Researcher: The target is a pyrin domain-containing protein from Salarias fasciatus.

Target sequence: MVSKMSSDPEVLLGILDQLLEDDFKRFKFHLSNIGVFEGCRAIPAGQLETLDKPDTARRIHQTYSNHAPELMKLVLEKIGKKHIWDEHTKKAPQPEGKHWKHKLV

Starting nanobody, numbered sequentially along the chain: DVQLVESGGGVVQPGGSLRLSCVASGYSIRLLAMGWYRQAPGKEREKVAHIHIFGDTKYADSAKGRFTISRDESKNTVYLQMNSLRPEDTAAYYCRAVDVFGEEEYWGQGTLVTVSS

Here is the predicted structure of the unmutated complex.
């Protein structure tokens, strides 16, 4: 029984809860940029700016569904907090997605 | 170290079909916005087709109804199926990829498509 936890809003919230407030603001900033350069509509910055951690976790789950874990990992990397992802979800290597090389050391 | 390698170009008669392939390495295409561009001699490079990281597609007016972009995540490959080709479609075709944040851009070296009788 694996972790359906990867996309579960409660699991996503558990990761967000480990961010300090300034890091959470930076997390939301980069999250709002996903896909915008290509004209994709994800979660608009104005909507994210007003969300607290529980509502953000819920919105990530609703918007990204089964892609939410990979995208959350990327955003955590972007703000220099990938270790939070690694500690919270460390079980499998991450070669299936992106960035298996980034953290091999 | 992301690399894009196009293939499938060639010479074809008007009305014919070609399927272009773009194989990505060093990065999963699940996390890339990808598209096909073309450049005819003496003209500016133009977008032909685009596939969003969530699977939505968009086409230039000149391609609608004739071209289909698709991807196969298991092969880390994006395709452009080109049907009903016209001489005006003659160009070098390039695969482009952009990461989800729009900060890293990758291009292939191109594959030539010539439509002539």
């Amino acid at each position: 029984m694996v972790s359906k936890m990867s996309s579960d809003p409660e699991v996503l919230l558990g990761i967000l809860d480990q961010l300090l407030e300034d890091d959470f603001k930076r997390f939301k900033f980069h999250l709002s940029n996903i896909g915008v350069f290509e004209g994709c509509r994800a979660i608009p910055a104005g909507q994210l700016e007003t969300l607290d951690k529980p509502d953000t976790a819920r919105r990530i789950h609703q918007t990204y569904s089964n892609h939410a874990p990979e995208l959350m990992k990327l955003v955590l990397e972007k703000i220099g907090k990938k270790h939070i992802w690694d500690e919270h979800t460390k079980k499998a290597p991450q070669p299936e997605g992106k960035h298996w090389k980034h953290k091999l050391v | 170290d992301v690399q894009l390698v196009e293939s499938g170009g060639g010479v074809v008669q008007p009305g014919g079909s070609l399927r272009l392939s773009c194989v990505a390495s060093g990065y999963s295409i699940r996390l890339l916005a990808m598209g096909w561009y073309r450049q005819a001699p003496g003209k500016e490079r133009e977008k032909v087709a685009h596939i969003h990281i969530f699977g939505d597609t968009k086409y230039a007016d000149s391609a609608k109804g004739r071209f289909t972009i698709s991807r196969d995540e298991s092969k880390n490959t994006v395709y452009l199926q080109m049907n009903s080709l016209r001489p005006e479609d003659t160009a070098a075709y390039y695969c482009r990829a952009v990461d989800v944040f729009g900060e890293e851009e990758y291009w292939g070296q191109g594959t030539l498509v010539t439509v002539s009788s």

Modeller: All structures here, and all verdicts on whether a change helps, hurts or maintains binding, are computed rather than measured.

Researcher: The first candidate makes I53T and V100Y in the binder. I53, in CDR2, grazes the target's I34. V100, in CDR3, rests against I34 and forms a backbone-to-backbone hydrogen bond with the target's G35. How does it fare?

Modeller: It underperforms badly in silico, with no reliable docked arrangement. Tyrosine may be too bulky where the two backbones meet, though I53T could also contribute. The starting design remains the parent.

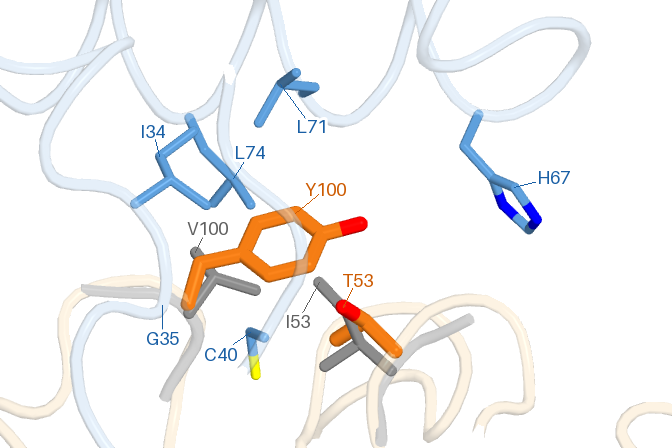
V100Y and I53T near target I34, G35 and L71, with old side chains gray, new ones orange and target residues blue. In every panel, a dashed line is a polar contact in that particular model; a bond that most other predictions lack is treated as absent in the text.

Researcher: What about R30K, H52D and F101L? In CDR1, R30 forms a salt bridge with the target's E70. H52 lies against target C40, and F101 sits among target H30, I34, L74, V75 and K78.

Modeller: Predicted affinity decreases, and the binder's placement becomes uncertain. Leucine may fill that largely hydrophobic pocket less well than a ring, and aspartate adds negative charge near the target's E38. Neither is tested alone, and none of the changes is kept.

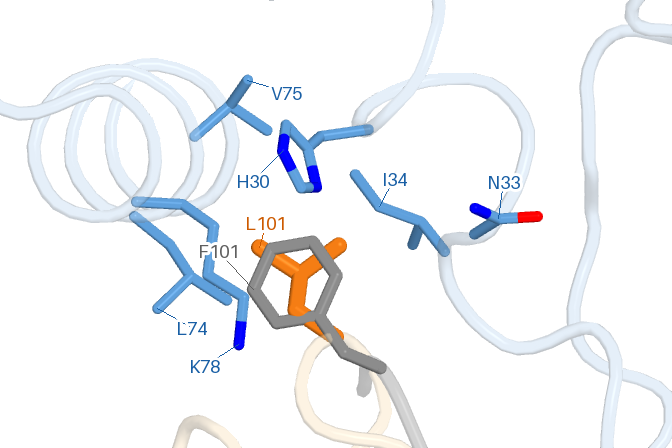
F101L amid target H30, I34, L74, V75 and K78.

Researcher: Next are L31F, H52N and F54L. L31 touches the target's L74, H52 its C40, and F54 its Y64, H67 and L71.

Modeller: The prediction is about level, so the parent stays. F31 spreads over target E70, L71 and L74, N52 keeps C40, and L54 reaches only C40 and H67. The binder's I53 picks up L71, while its V100 loses I34. Gains and losses may cancel.

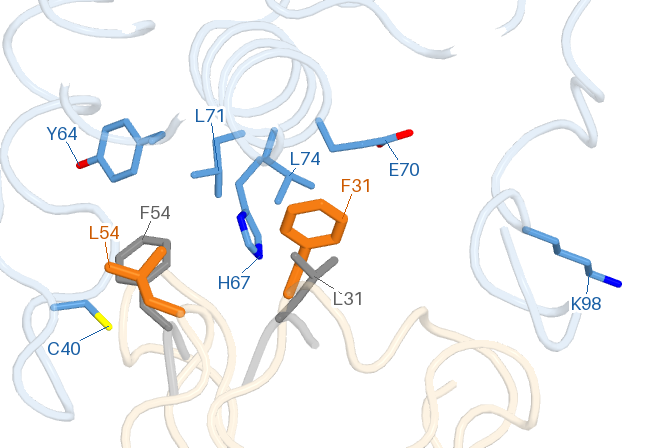
L31F and F54L beside target C40, Y64, H67, E70, L71 and L74.

Researcher: And Y27W with F101I? Y27, in CDR1, has no lasting target contact, while F101 occupies the pocket between the target's I34 and L74.

Modeller: This is a much poorer predicted binder, lacking a dependable pose, and it is dropped. Branched isoleucine may be a poor substitute for a flat ring, but the tryptophan could share the blame.

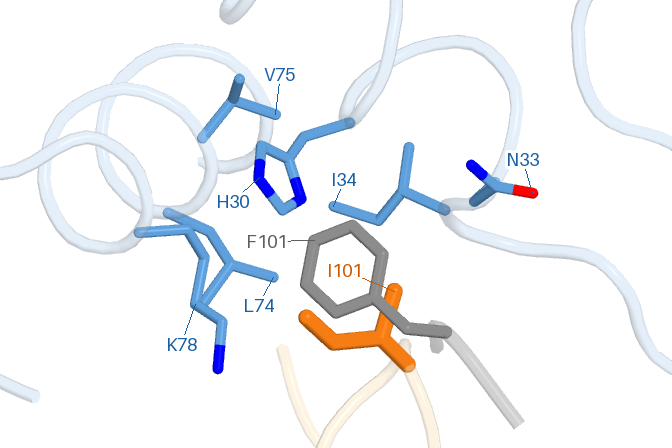
F101I facing target H30, I34, L74 and V75.

Researcher: Suppose CDR2 takes H52F and I53Y, where H52 meets the target's C40 and I53 only brushes its I34.

Modeller: Predicted binding is essentially unchanged, and the parent stands. F52 touches target E38 and C40. Y53 lies against I34, G35 and C40 and hydrogen-bonds to the G35 backbone, and the binder's D56 gains a salt bridge with target R41. The contacts don't explain why these additions bring no advantage.

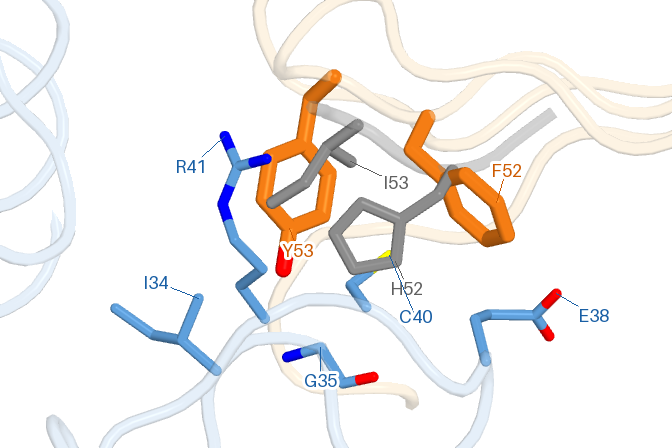
I53Y and H52F beside target I34, G35, E38, C40 and R41.

Researcher: How about R30Q and L31Q? Those residues supply the salt bridge to the target's E70 and the contact with its L74.

Modeller: The pair is predicted to weaken binding, and no trustworthy pose emerges. Glutamine removes the charge at 30 and puts a polar amide beside a hydrophobic surface at 31. Either could matter, and we keep neither.

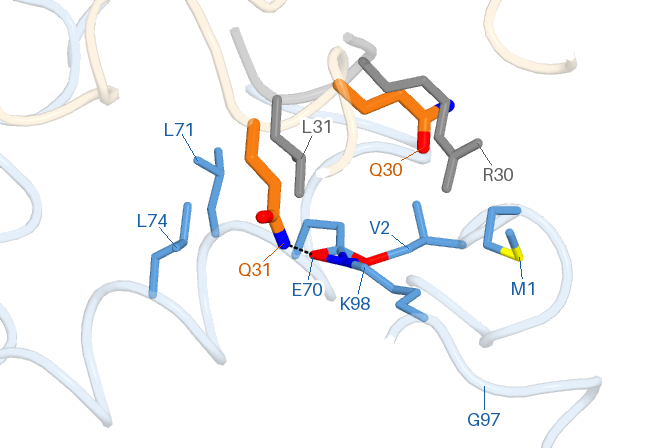
L31Q and R30Q near target E70, L71 and L74.

Researcher: Now Y27W is paired with G102L. Y27 has no regular partner, and G102, in CDR3, just skims the target's F37.

Modeller: It comes out behind in the prediction, without a settled pose, so the parent holds. The loop may need glycine's flexibility. Tryptophan at 27 also appears in an earlier losing candidate, so it remains a suspect.

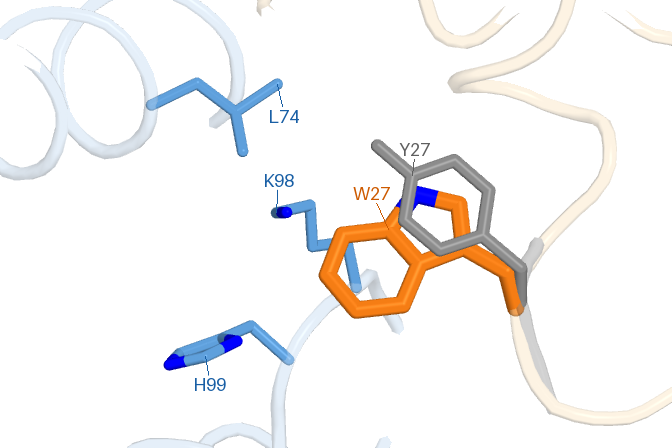
Y27W overlaid on the parent's pose, near target L74, K98 and H99.

Researcher: What happens with Y27I and A33S in CDR1? Y27 makes no consistent contact, and A33 rests on the target's E38.

Modeller: This candidate outperforms in silico and becomes the parent. The pose shifts: S33 hydrogen-bonds to target E38 and touches F37, which the binder's I53 now reaches too. A small hydroxyl suits a neighbouring carboxylate, making serine the likelier contributor. I27 still has no steady contact, but an indirect effect is possible.

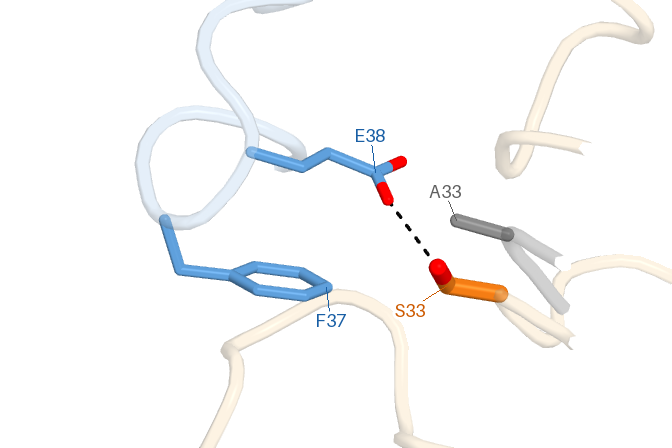
A33S beside target F37 and E38.

Researcher: On that parent, consider H52N and I53L. H52 now touches the target's E38 and C40. I53 touches F37 and E38, and its backbone hydrogen-bonds to E38.

Modeller: That makes a poorer predicted binder, and it is set aside. The pose moves again, leaving N52 only grazing target C40 and L53 grazing H67. The binder's H50 gains E38 and its V100 gains L71, apparently too little to offset the lost CDR2 contacts.

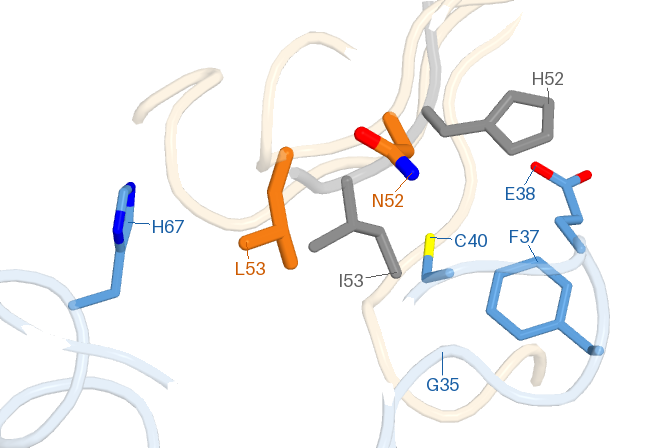
I53L and H52N near target F37, E38, C40 and H67.

Researcher: What of F101Y and E103D in CDR3? F101 fills its pocket, and E103 forms a salt bridge with the target's K78.

Modeller: Predicted affinity decreases sharply, with no credible pose, and the parent is retained. These conservative swaps could each be costly: tyrosine may bury a hydroxyl without a partner, and the shorter aspartate may not reach the lysine.

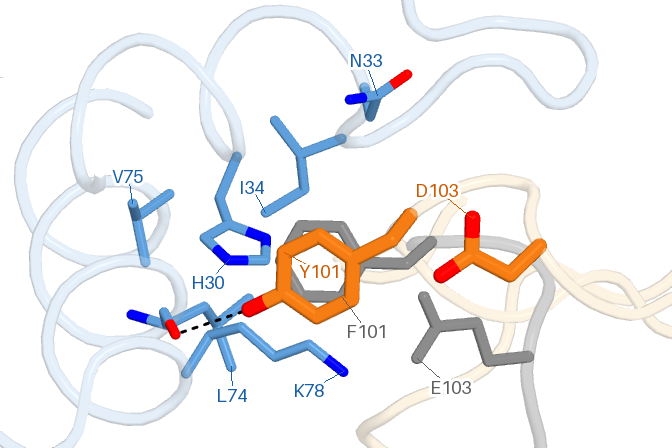
F101Y and E103D near target H30, I34, L74, V75 and K78.

Researcher: Then S28D with F101L? S28, in CDR1, lightly touches the target's H102, and F101 still contacts its H30, I34, L74, V75 and K78.

Modeller: It falls far behind in the prediction and cannot be placed with confidence, so it is discarded. Every candidate so far with an aliphatic residue at 101 loses, suggesting a need for a ring, although each carries other changes.

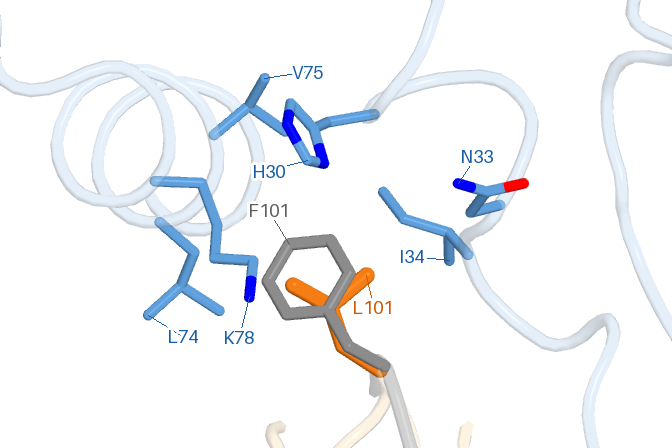
F101L overlaid on the parent's pose, among target H30, I34, L74 and V75.

Researcher: H52S and V100A both shrink side chains. H52 contacts the target's E38 and C40, while V100 has I34 and the backbone bond to G35.

Modeller: Together they are predicted to strengthen binding, and both carry forward. A100 keeps the G35 bond but loses I34, and S52 only skims E38 and C40. The binder's R30 loses its salt bridge to target E70, and its I53 stops packing against F37 and E38. These losses don't explain the gain; perhaps smaller residues let the loops settle with less strain.

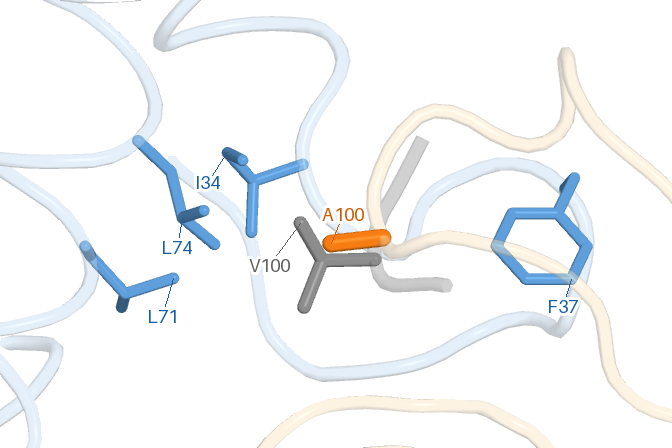
V100A near target I34, F37, L71 and L74.

Researcher: Take R30P, L31F and F101W next. R30 now lacks a steady partner, L31 lies on the target's E70, L71 and L74, and F101 is in its usual pocket.

Modeller: Predicted affinity increases, giving a new parent. W101 keeps the pocket contacts, adds target N33 and hydrogen-bonds to the backbone of target H30. Its indole offers a broader surface and an NH donor that phenylalanine lacks. F31 extends to target Y64 and H67, and P30 also meets H67. The binder's framework E73 gains a hydrogen bond to H67, its A100 regains I34, and its F54 leaves H67. Fuller coverage of the target's helices probably helps, but no single change can take the credit.

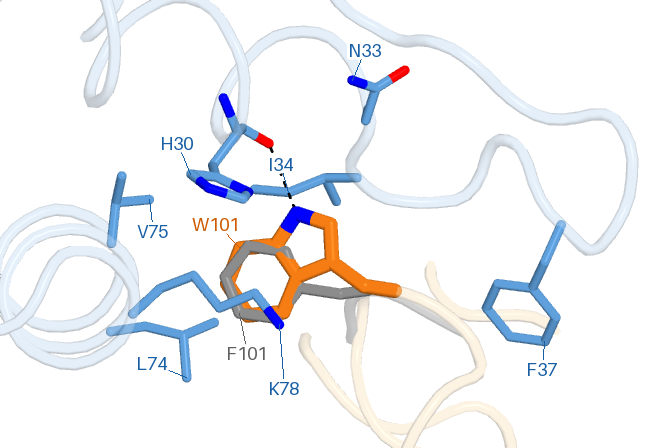
F101W among target H30, N33, I34, L74, V75 and K78.

Researcher: What if we make A100I and W101F? A100 has the target's I34 and the G35 bond, and W101 spans the pocket and bonds to target H30.

Modeller: The candidate underperforms in silico, so A100 and W101 stay. I100 keeps both contacts and adds target L74, but F101 loses N33, L74 and the H30 hydrogen bond. The binder's I53 gains I34, while its F31 loses Y64 and its F54 loses R41. This fits a preference for tryptophan, though isoleucine may also crowd its neighbour.

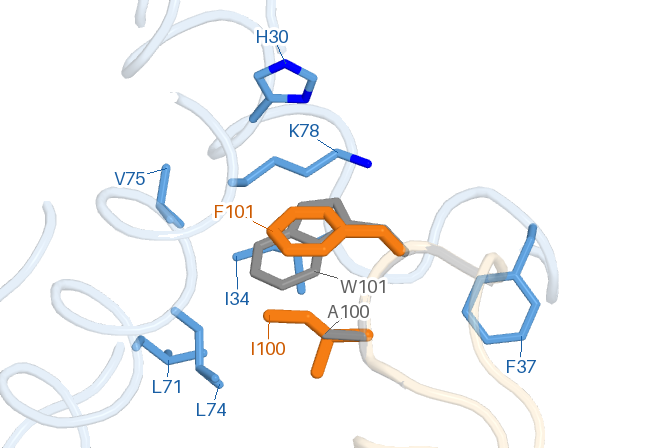
W101F and A100I, with the old binder overlaid on the new pose, near target H30, I34, L74 and V75.

Researcher: How do S28N, P30Q and A100F do? S28 brushes the target's E70, P30 rests on its H67, and A100 adjoins its I34 and G35.

Modeller: They are predicted to weaken binding greatly, leaving no convincing pose, and are not kept. As with tyrosine earlier, a ring at 100 may obstruct the backbone pairing. Losing proline could also loosen CDR1.

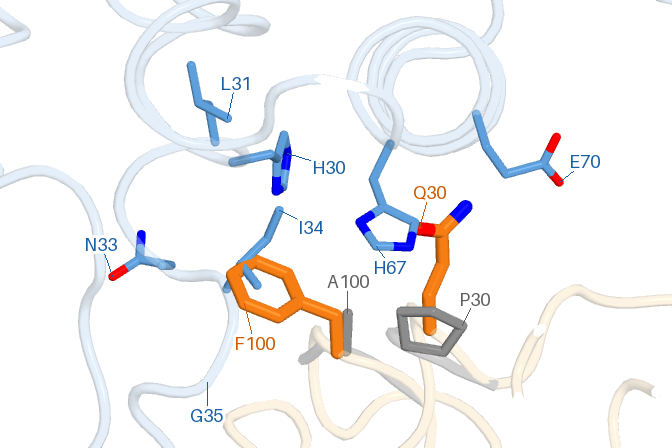
A100F and P30Q overlaid on the parent's pose, near target I34, G35, H67 and E70.

Researcher: And S33G, A100P and G102L? S33 touches the target's F37 and bonds to its E38, A100 touches I34 and bonds to G35, and G102 grazes F37.

Modeller: The result is a far poorer predicted binder with no reliable pose, so the parent continues. Glycine removes the hydroxyl that bonds to E38, proline lacks a backbone NH and could upset the G35 pairing, and leucine may constrain the loop. Their effects can't be separated.

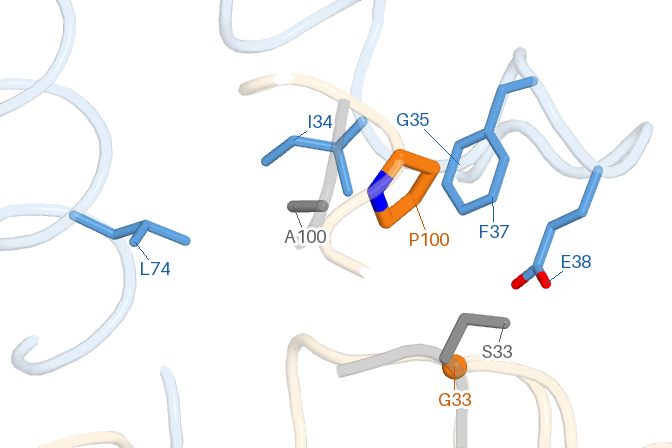
A100P and S33G overlaid on the parent's pose, beside target I34, G35, F37 and E38.

Researcher: What about F54Q and E105Q? F54 now lies against the target's C40 and R41, and E105, in CDR3, has no stable contact.

Modeller: This one comes out ahead in the prediction and becomes the parent. Q54 retains only C40, and Q105 still has no steady partner, so the contacts offer little explanation. With F31 covering target Y64 and H67, a ring at 54 may be unnecessary. Removing a negative charge might also help.

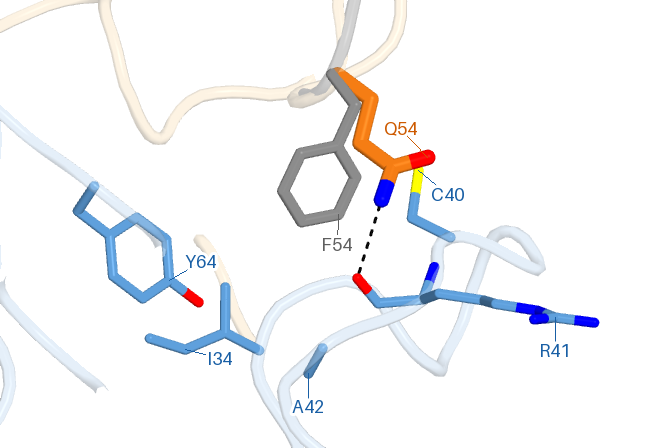
F54Q near target C40, R41 and Y64.

Researcher: Consider I53K and E103N. The backbone of I53 bonds to the target's E38, and E103 pairs with its K78.

Modeller: It underperforms severely in silico, with no dependable pose, and the parent stays. Asparagine cannot form the salt bridge, and both candidates that replace E103 lose heavily. Lysine at 53 could also disturb CDR2.

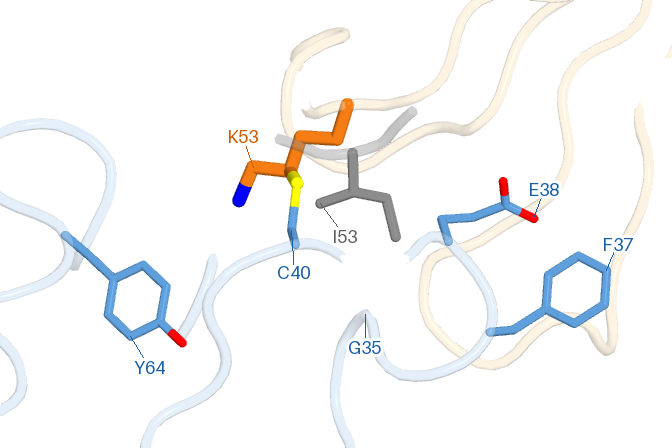
I53K near target G35, F37, E38 and C40.

Researcher: Which design is best overall?

Modeller: The one carrying Y27I, R30P, L31F, A33S, H52S, F54Q, V100A, F101W and E105Q. It is a far better predicted binder than the start, with a confidently modelled interface.

Final sequence: DVQLVESGGGVVQPGGSLRLSCVASGISIPFLSMGWYRQAPGKEREKVAHISIQGDTKYADSAKGRFTISRDESKNTVYLQMNSLRPEDTAAYYCRAVDAWGEEQYWGQGTLVTVSS

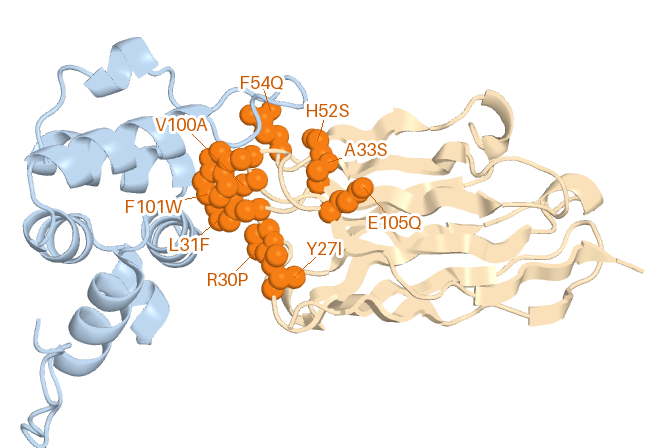
The final complex, with the target pale blue, the binder pale orange and side chains that differ from the start as orange spheres.

Researcher: So what does this target want from a binder?

Modeller: The predictions favor a large aromatic at binder position 101, preferably tryptophan, filling the pocket of target H30, N33, I34, L74, V75 and K78 and bonding to the H30 backbone. Beside it, they favor a small residue at 100 that preserves the backbone bond to target G35, V98 against target F37, and glutamate at 103 to reach target K78.

In CDR1, they favor P30 and F31 covering the target's surface from Y64 to L74, supported by the binder's E73 bonding to target H67. The target's E38 takes hydrogen bonds from the binder's S33, H50 and I53 backbone. Serine at 52 and glutamine at 54 suffice near target C40, where extra contacts need not improve predicted binding.

They argue against leucine, isoleucine or tyrosine at 101, bulk or proline at 100, leucine at 102, tryptophan at 27, and shortening or neutralizing E103. Every candidate combines changes, so these preferences are inferences from groups of substitutions.